Student: The target is the bacterial CRISPR system Cms protein Csm2: MVNYFYDDEDKQKIKVTLLEGKAKTWAKSFLDKTNTGKEKPLSSTQLRKFHFEVKNLEEGLKNKLKPDVEFARVRPLLKMIKSKAAYSCRTPGKDRKIPESFKKYIDEMIDNVHDYSDFKAFALCFEAVVGYFYGEGGK

The starting minibinder is: MEERLEELKEFVYSLIDSLREYFKEEFNLDLSYNSEFYYDEEDEELVAHVGAFIYPIDDEEKTPVIYITLVVEATEDDFYVEGDIYELEN

Computed backbone of the complex, before any changes:
Amino acid sequence: MVNYFYDDEDKQKIKVTLLEGKAKTWAKSFLDKTNTGKEKPLSSTQLRKFHFEVKNLEEGLKNKLKPDVEFARVRPLLKMIKSKAAYSCRTPGKDRKIPESFKKYIDEMIDNVHDYSDFKAFALCFEAVVGYFYGEGGK
Amino acid sequence: MEERLEELKEFVYSLIDSLREYFKEEFNLDLSYNSEFYYDEEDEELVAHVGAFIYPIDDEEKTPVIYITLVVEATEDDFYVEGDIYELEN
């Protein structure tokens, strides 16, 4: 079984590329202006909405005695974030609230979160993506 | 804008205090929360997000049984609130 977020099976070494090169590539894809006229780039409002939800859920699990037990309890809420992204991406064209690239990011990340260690890594990766989003001119 | 931000913060914290008292008095539950405040450039509005975990008052682990999200938008004259409530299963 391949670890999406980690270089090791013990989940101690987060893949650094997810925090830098890949994070930057994802952020650029949310702002891709070559598709101007087909859909709007990701707004900072939509980005912050999704990021706050992920961050808040993950912070609620920090320092729990049994974080994987607590993760199992909030996993449905994480799945609901995928639902919110799908809904926000349902309208074609310029009326679409989030671009397809951001929906793809949310889907790919959440689909690979299987336990608390993965969720912790996802929250870190998402924070890195947010940093690059603003660094690449997101507003 | 600084004055409007303070008004938004007062509104949000008052709302949270009311929720805390409601859950405490009616259900013997307590509340912890996180919030953020930001300026929405697209809609030109101040916005607050709140995520609140509600848990039994005697529970040393503070295992949440309810999760509430709120989004508060500050228009020039009013505050517009929308939220979701989720029941958590053990």
């Amino acid at each position: 079984m391949v670890n999406y977020f980690y270089d090791d099976e013990d989940k101690q070494k987060i893949k650094v590329t997810l925090l830098e090169g890949k994070a930057k590539t994802w952020a650029k894809s949310f702002l891709d202006k070559t598709n101007t006229g087909k859909e709007k780039p990701l707004s900072s409002t939509q980005l912050r909405k999704f990021h706050f939800e992920v961050k808040n859920l993950e912070e609620g699990l920090k320092n729990k005695l049994k974080p994987d037990v607590e993760f199992a309890r909030v996993r449905p809420l994480l799945k609901m974030i995928k639902s919110k992204a799908a809904y926000s991406c349902r309208t074609p064209g310029k009326d679409r609230k989030i671009p397809e690239s951001f929906k793809k990011y949310i889907d790919e990340m959440i689909d690979n979160v299987h336990d608390y260690s993965d969720f912790k890594a996802f929250a870190l990766c998402f924070e890195a993506v947010v940093g690059y989003f603003y660094g690449e001119g997101g507003k | 804008m600084e004055e409007r931000l303070e008004e938004l913060k007062e509104f949000v914290y008052s709302l949270i205090d009311s929720l805390r008292e409601y859950f405490k008095e009616e259900f013997n539950l307590d509340l912890s929360y996180n919030s953020e405040f930001y300026y929405d450039e697209e809609d030109e509005e101040l916005v607050a997000h709140v995520g609140a975990f509600i848990y039994p008052i005697d529970d040393e682990e503070k295992t949440p049984v309810i999760y509430i999200t709120l989004v508060v938008e500050a228009t020039e004259d009013d505050f517009y609130v929308e939220g979701d409530i989720y029941e958590l299963e053990n």

Tutor: All structures and shifts in binding here are predicted by computer, with nothing measured at the bench.

Student: What does H49S+Y67M do? The binder's His49 rests on target Lys49 and Phe52, while its Tyr67 hydrogen-bonds to target Asn56 and lies against Leu57 and Leu77.

Tutor: Computed binding goes down, so the starting sequence remains the parent, the best design so far. No reliable placement on the target emerges. Losing two contacting rings may be the cause, but their effects can't be separated.

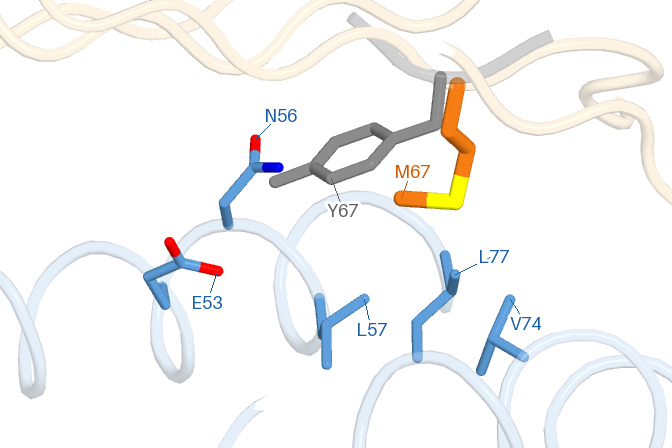
Y67M near target Asn56, Leu57 and Leu77, with the old side chain gray, the new one orange and target residues blue. In every panel, a dashed line is a polar contact in that particular model; only those that persist from model to model count as bonds in the text.

Student: And H49F alone, replacing that second-strand histidine against target Lys49 and Phe52?

Tutor: Computed binding goes up sharply, making this the parent. Phe49 keeps both partners and adds target Arg48. A nonpolar ring probably fits better against the target's phenylalanine and the hydrocarbon stems of its lysine and arginine, though other contacts shift too.

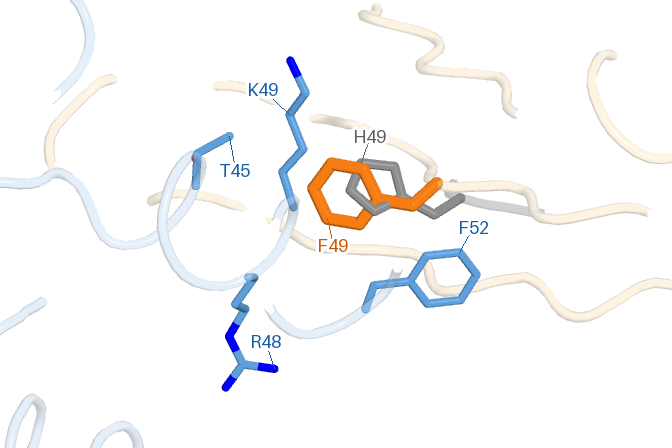
H49F beside target Arg48, Lys49 and Phe52.

Student: What about E61Y+T63V+L88V? The binder's Glu61 makes a backbone hydrogen bond with target Lys64, Thr63 meets target Arg73, and Leu88 meets target Leu77.

Tutor: Computed binding holds about level, and the parent stays. Both valines preserve the packing, while Tyr61 only grazes target Lys64 and the binder's Glu89 loses its backbone bond with target Arg73. The combination seems tolerated.

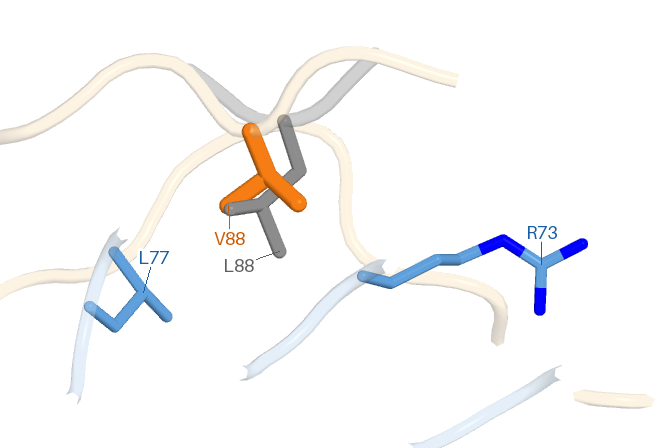
L88V with target Arg73 and Leu77.

Student: Take E45Q+D84A+L88A. The binder's Glu45 brushes target Thr45, Asp84 forms a salt bridge with target Lys84, and Leu88 sits on target Leu77.

Tutor: That sends computed binding down. Gln45 has no lasting partner, the salt bridge disappears, and Ala88 no longer reaches target Leu77. Either loss on the binder's fourth strand could plausibly account for it.

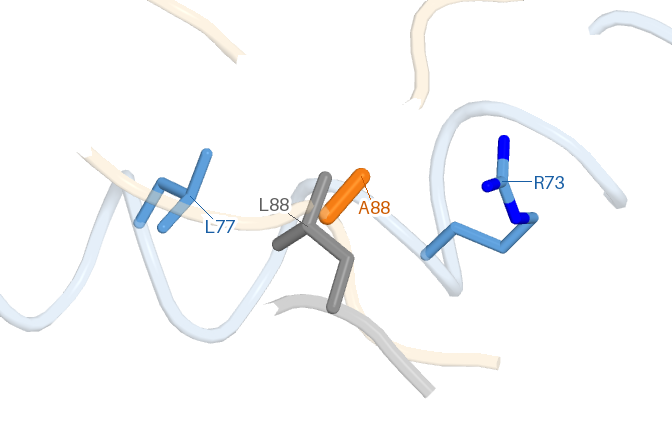
L88A with target Arg73 and Leu77.

Student: F49Y adds just a hydroxyl to the ring lying on target Arg48, Lys49 and Phe52. What follows?

Tutor: Computed binding goes down, so Phe49 stays. Tyrosine keeps those contacts and even hydrogen-bonds to the backbone of target Thr45. Perhaps taking the hydroxyl out of water costs more than the new bond repays.

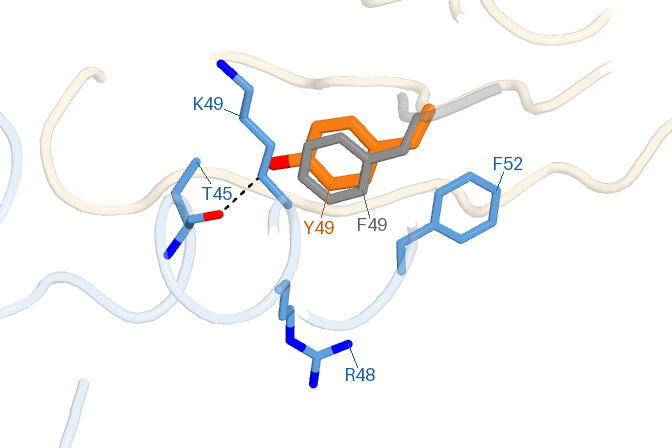
F49Y among target Thr45, Arg48, Lys49 and Phe52.

Student: How does E36W+G51Y fare? The binder's Glu36 pairs with target Arg48 and leans on Phe52, while its Gly51 skims target Phe52 and Asn56.

Tutor: Computed binding falls below the parent's. Trp36 covers target Phe52, Lys55 and Asn56, and Tyr51 meets target Phe52, Glu53 and Asn56, but the Arg48 salt bridge is gone. The added bulk may be a poor substitute for that charge pair.

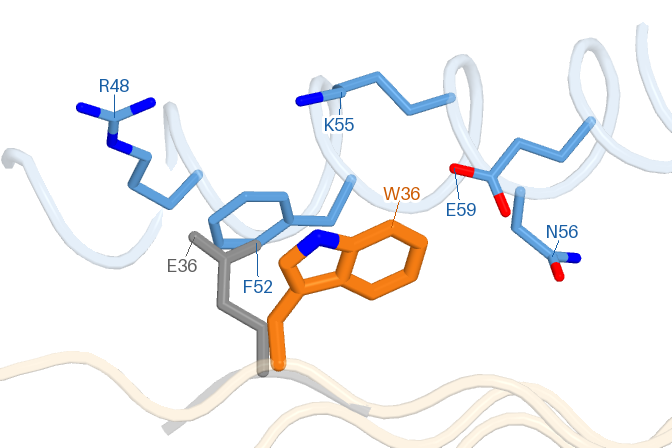
E36W near target Arg48, Phe52, Lys55 and Asn56.

Student: And N34F+E36D+N90D? On the binder's first strand, Asn34 touches target Phe52 and hydrogen-bonds to Asn56, and Glu36 bridges to target Arg48. Its terminal Asn90 hardly reaches target Arg73.

Tutor: Here computed binding goes down. Asp36 keeps the bridge and Asp90 stays marginal. Phe34 meets target Phe52 and Glu59 without the Asn56 bond. That swap or the shorter acid at 36 might be responsible, but neither is isolated.

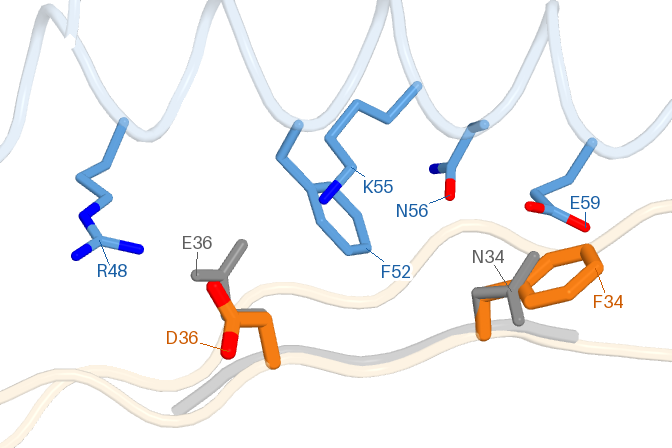
N34F+E36D facing target Arg48, Phe52, Asn56 and Glu59.

Student: In F11K+Y38F+I54L, only the binder's Tyr38 has steady contacts, hydrogen-bonding to target Ser44 and resting on Ser44, Thr45 and Arg48. What happens?

Tutor: Computed binding goes up, and all three changes enter the parent. Phe38 lets go of target Ser44 but keeps Thr45 and Arg48. The binder's Val47 now meets target Thr45, and its Glu82 pairs with target Lys49. The hydroxyl looks dispensable, although Lys11 and Leu54, still off the interface, could contribute indirectly.

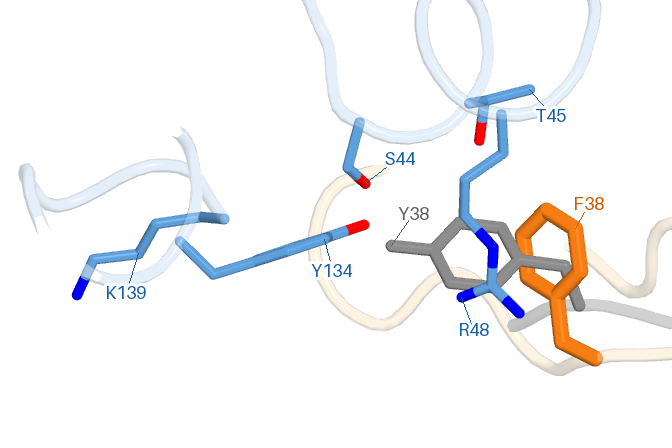
Y38F beside target Ser44, Thr45 and Arg48.

Student: What of A52R+E61D? The binder's Ala52 has no regular partner, and its Glu61 has that backbone bond with target Lys64.

Tutor: Computed binding drops steeply. Arg52 only brushes target Asn56, Asp61 loses the backbone bond, and the bridge from Glu82 to target Lys49 goes, although Glu36 gains one to target Lys55. These modest shifts don't clearly explain so large a fall.

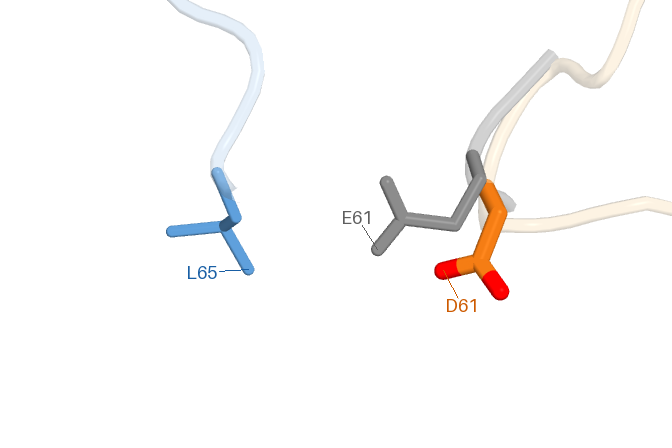
E61D near target Leu65.

Student: Consider E36F+Y67R+E82H. The binder's Glu36 and Glu82 pair with target Arg48 and Lys49 respectively, and its Tyr67 contacts target Asn56, Leu57 and Leu77.

Tutor: Computed binding goes far down. Arg67 keeps the tyrosine's partners and adds a salt bridge to target Glu53, but both glutamate bridges vanish, as does the one from Asp84 to target Lys84. Making the binder more positive probably suits this basic surface poorly.

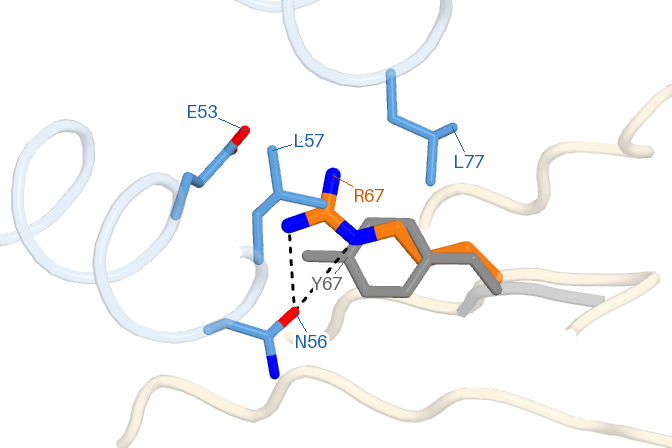
Y67R among target Glu53, Asn56, Leu57 and Leu77.

Student: And E42Q+F49Y+G51K? The binder's Glu42 grazes target Lys139, Phe49 lies on target Arg48, Lys49 and Phe52, and Gly51 skims target Phe52 and Asn56.

Tutor: Computed binding plunges, and the complex is too uncertain for contacts to be read. F49Y is already unfavorable alone, and a lysine replacing glycine may add crowding and charge repulsion.

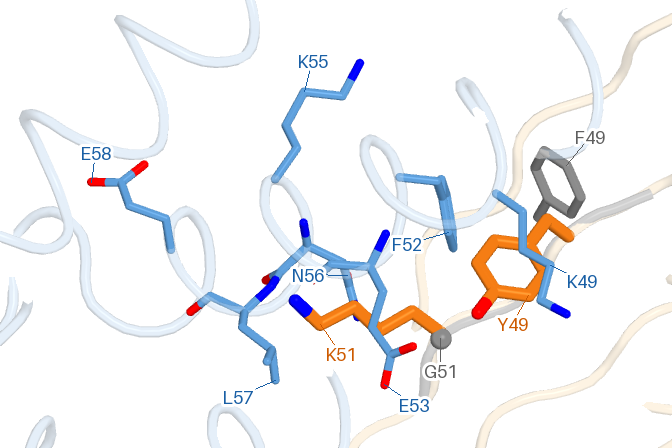
F49Y+G51K laid onto the parent's pose, near target Lys49, Phe52 and Asn56.

Student: What does P64Y+E73Y do? The binder's loop residue Pro64 lightly touches target Glu70 and Arg73, while its Glu73 has no stable contact.

Tutor: It takes computed binding up and becomes the parent. Tyr64 lies against target Gly60 and Lys64, hydrogen-bonds to the Gly60 backbone, and makes a backbone bond with target Arg73. Tyr73 only grazes target Lys49, which loses its bridge to the binder's Glu82. The loop's new contacts are the likelier reason, though the changes come together.

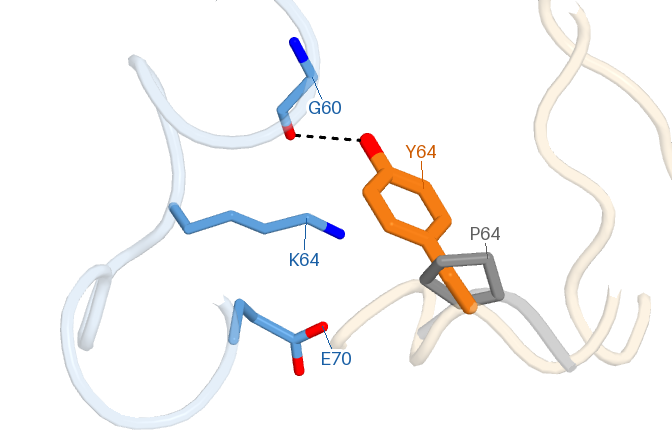
P64Y with target Gly60, Lys64 and Glu70.

Student: How about F53D+Y73W? The binder's Phe53 covers target Leu57 and Gly60, and its Tyr73 has that faint contact with target Lys49.

Tutor: Down goes computed binding. Trp73 reaches target Arg96, but Asp53 finds no steady partner and Tyr64 loses its bond to target Gly60. A small charged group is probably ill suited to that nonpolar patch.

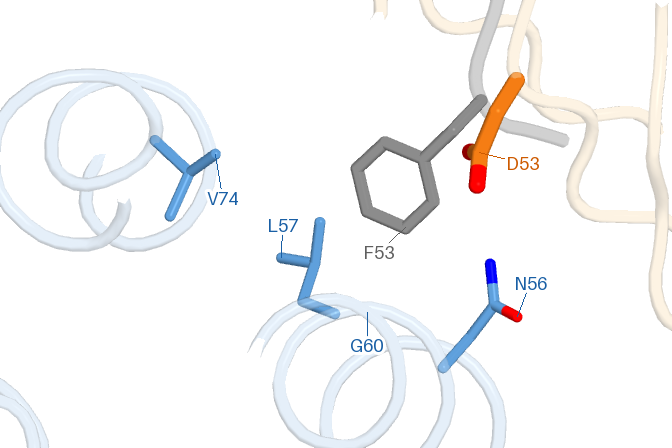
F53D near target Leu57, Gly60 and Val74.

Student: D84P replaces the binder's aspartate that pairs with target Lys84. What is the result?

Tutor: Computed binding goes down a long way. Pro84 makes no lasting contact, and the bonds around the binder's Lys62 and Tyr64 rearrange. Proline also lacks the backbone hydrogen used in strand pairing, so a distorted sheet may compound the lost salt bridge.

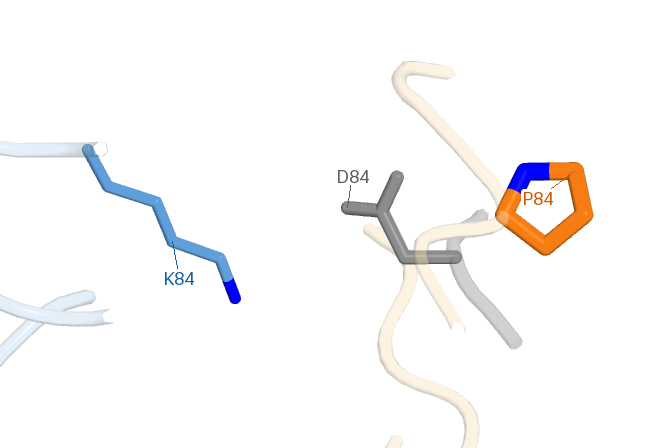
D84P opposite target Lys84.

Student: And N34M, where the binder's asparagine touches target Phe52 and hydrogen-bonds to Asn56?

Tutor: Computed binding is essentially unchanged, so the parent keeps Asn34. Methionine stretches across target Phe52, Lys55, Asn56 and Glu59. Broader packing apparently offsets the missing hydrogen bond.

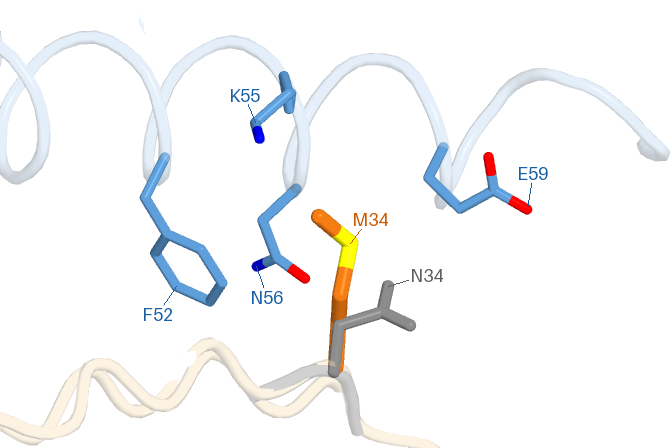
N34M beside target Phe52, Lys55, Asn56 and Glu59.

Student: What about E36K+E61D+Y73V? The binder's Glu36 now pairs with target Arg48 and Lys55, Glu61 bonds with target Lys64, and Tyr73 skims target Lys49.

Tutor: Computed binding falls heavily. Lys36 still touches target Phe52 but loses both bridges, whereas Asp61 keeps the backbone bond and Val73 gives up only a faint contact. Reversing the charge beside two basic residues is the likeliest cause.

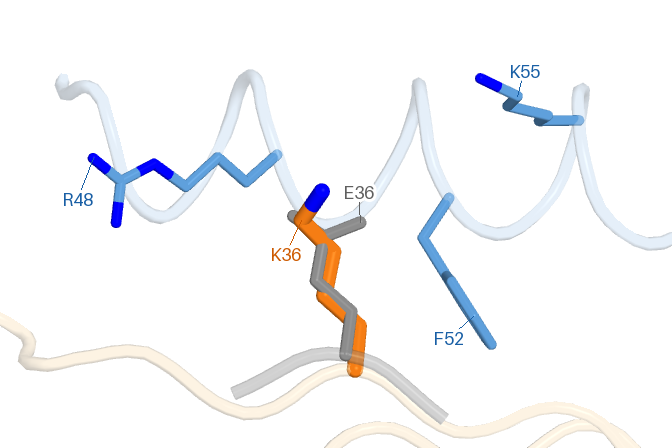
E36K facing target Arg48, Phe52 and Lys55.

Student: And V71D+Y80D+V81I? The binder's Val71 just reaches target Lys49, and its Tyr80 and Val81 have no consistent partners.

Tutor: Computed binding goes up, and this becomes the parent. Asp80 forms a salt bridge with target Arg96, Ile81 stays off the interface, and Asp71 sits near the like-charged target Glu53. The new bridge may outweigh that repulsion, but contacts also shift elsewhere, so no single change earns the credit.

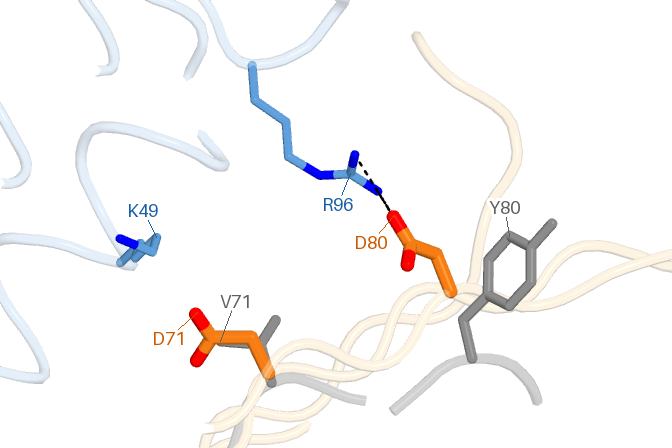
V71D+Y80D with target Lys49 and Arg96.

Student: Which design is best overall?

Tutor: That one, which carries F11K+Y38F+H49F+I54L+P64Y+V71D+E73Y+Y80D+V81I. Its computed binding is far above the start's, and its interface is predicted with confidence. The sequence is: MEERLEELKEKVYSLIDSLREYFKEEFNLDLSYNSEFFYDEEDEELVAFVGAFLYPIDDEEKTYVIYITLDVYATEDDFDIEGDIYELEN

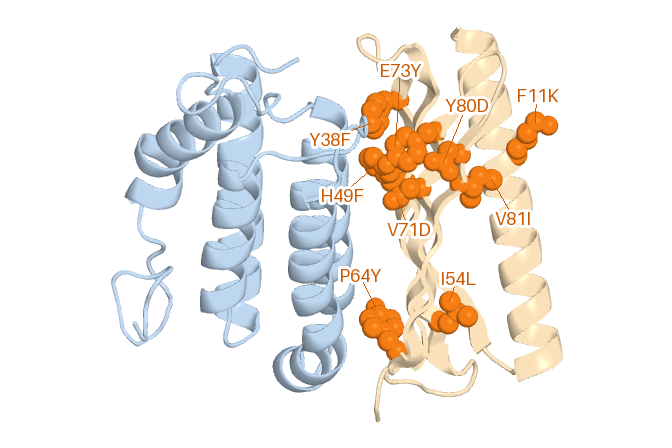
The whole final complex, with the target pale blue, the binder pale orange and side chains that differ from the start as orange spheres.

Student: So what does this target want from a binder?

Tutor: The predictions favor a sheet that lays nonpolar side chains on the target's helices and offers acids to its basic residues. The clearest preference is phenylalanine at binder position 49, against target Arg48, Lys49 and Phe52, where it beats both histidine and tyrosine.

Support for the other rings comes from combined changes: Phe38 on target Thr45 and Arg48, Phe53 on target Leu57 and Gly60, Tyr64 on target Gly60 and Lys64, and Tyr67 on target Asn56, Leu57 and Leu77. Binder position 88 seems to want enough nonpolar reach to meet target Leu77, and position 34 accepts asparagine or methionine.

Among the acids, the predictions favor Glu36 facing target Arg48 and, tentatively, Asp80 facing target Arg96. Asp84 also looks worth keeping, although its bridge to target Lys84 is absent from the final model.

They disfavor proline at binder position 84 and designs that remove those acids, put lysine at 36, replace Gly51 with something bulky, or swap Phe53 for aspartate. Extra contacts alone are a poor guide, since computed binding can go down even as a new hydrogen bond appears.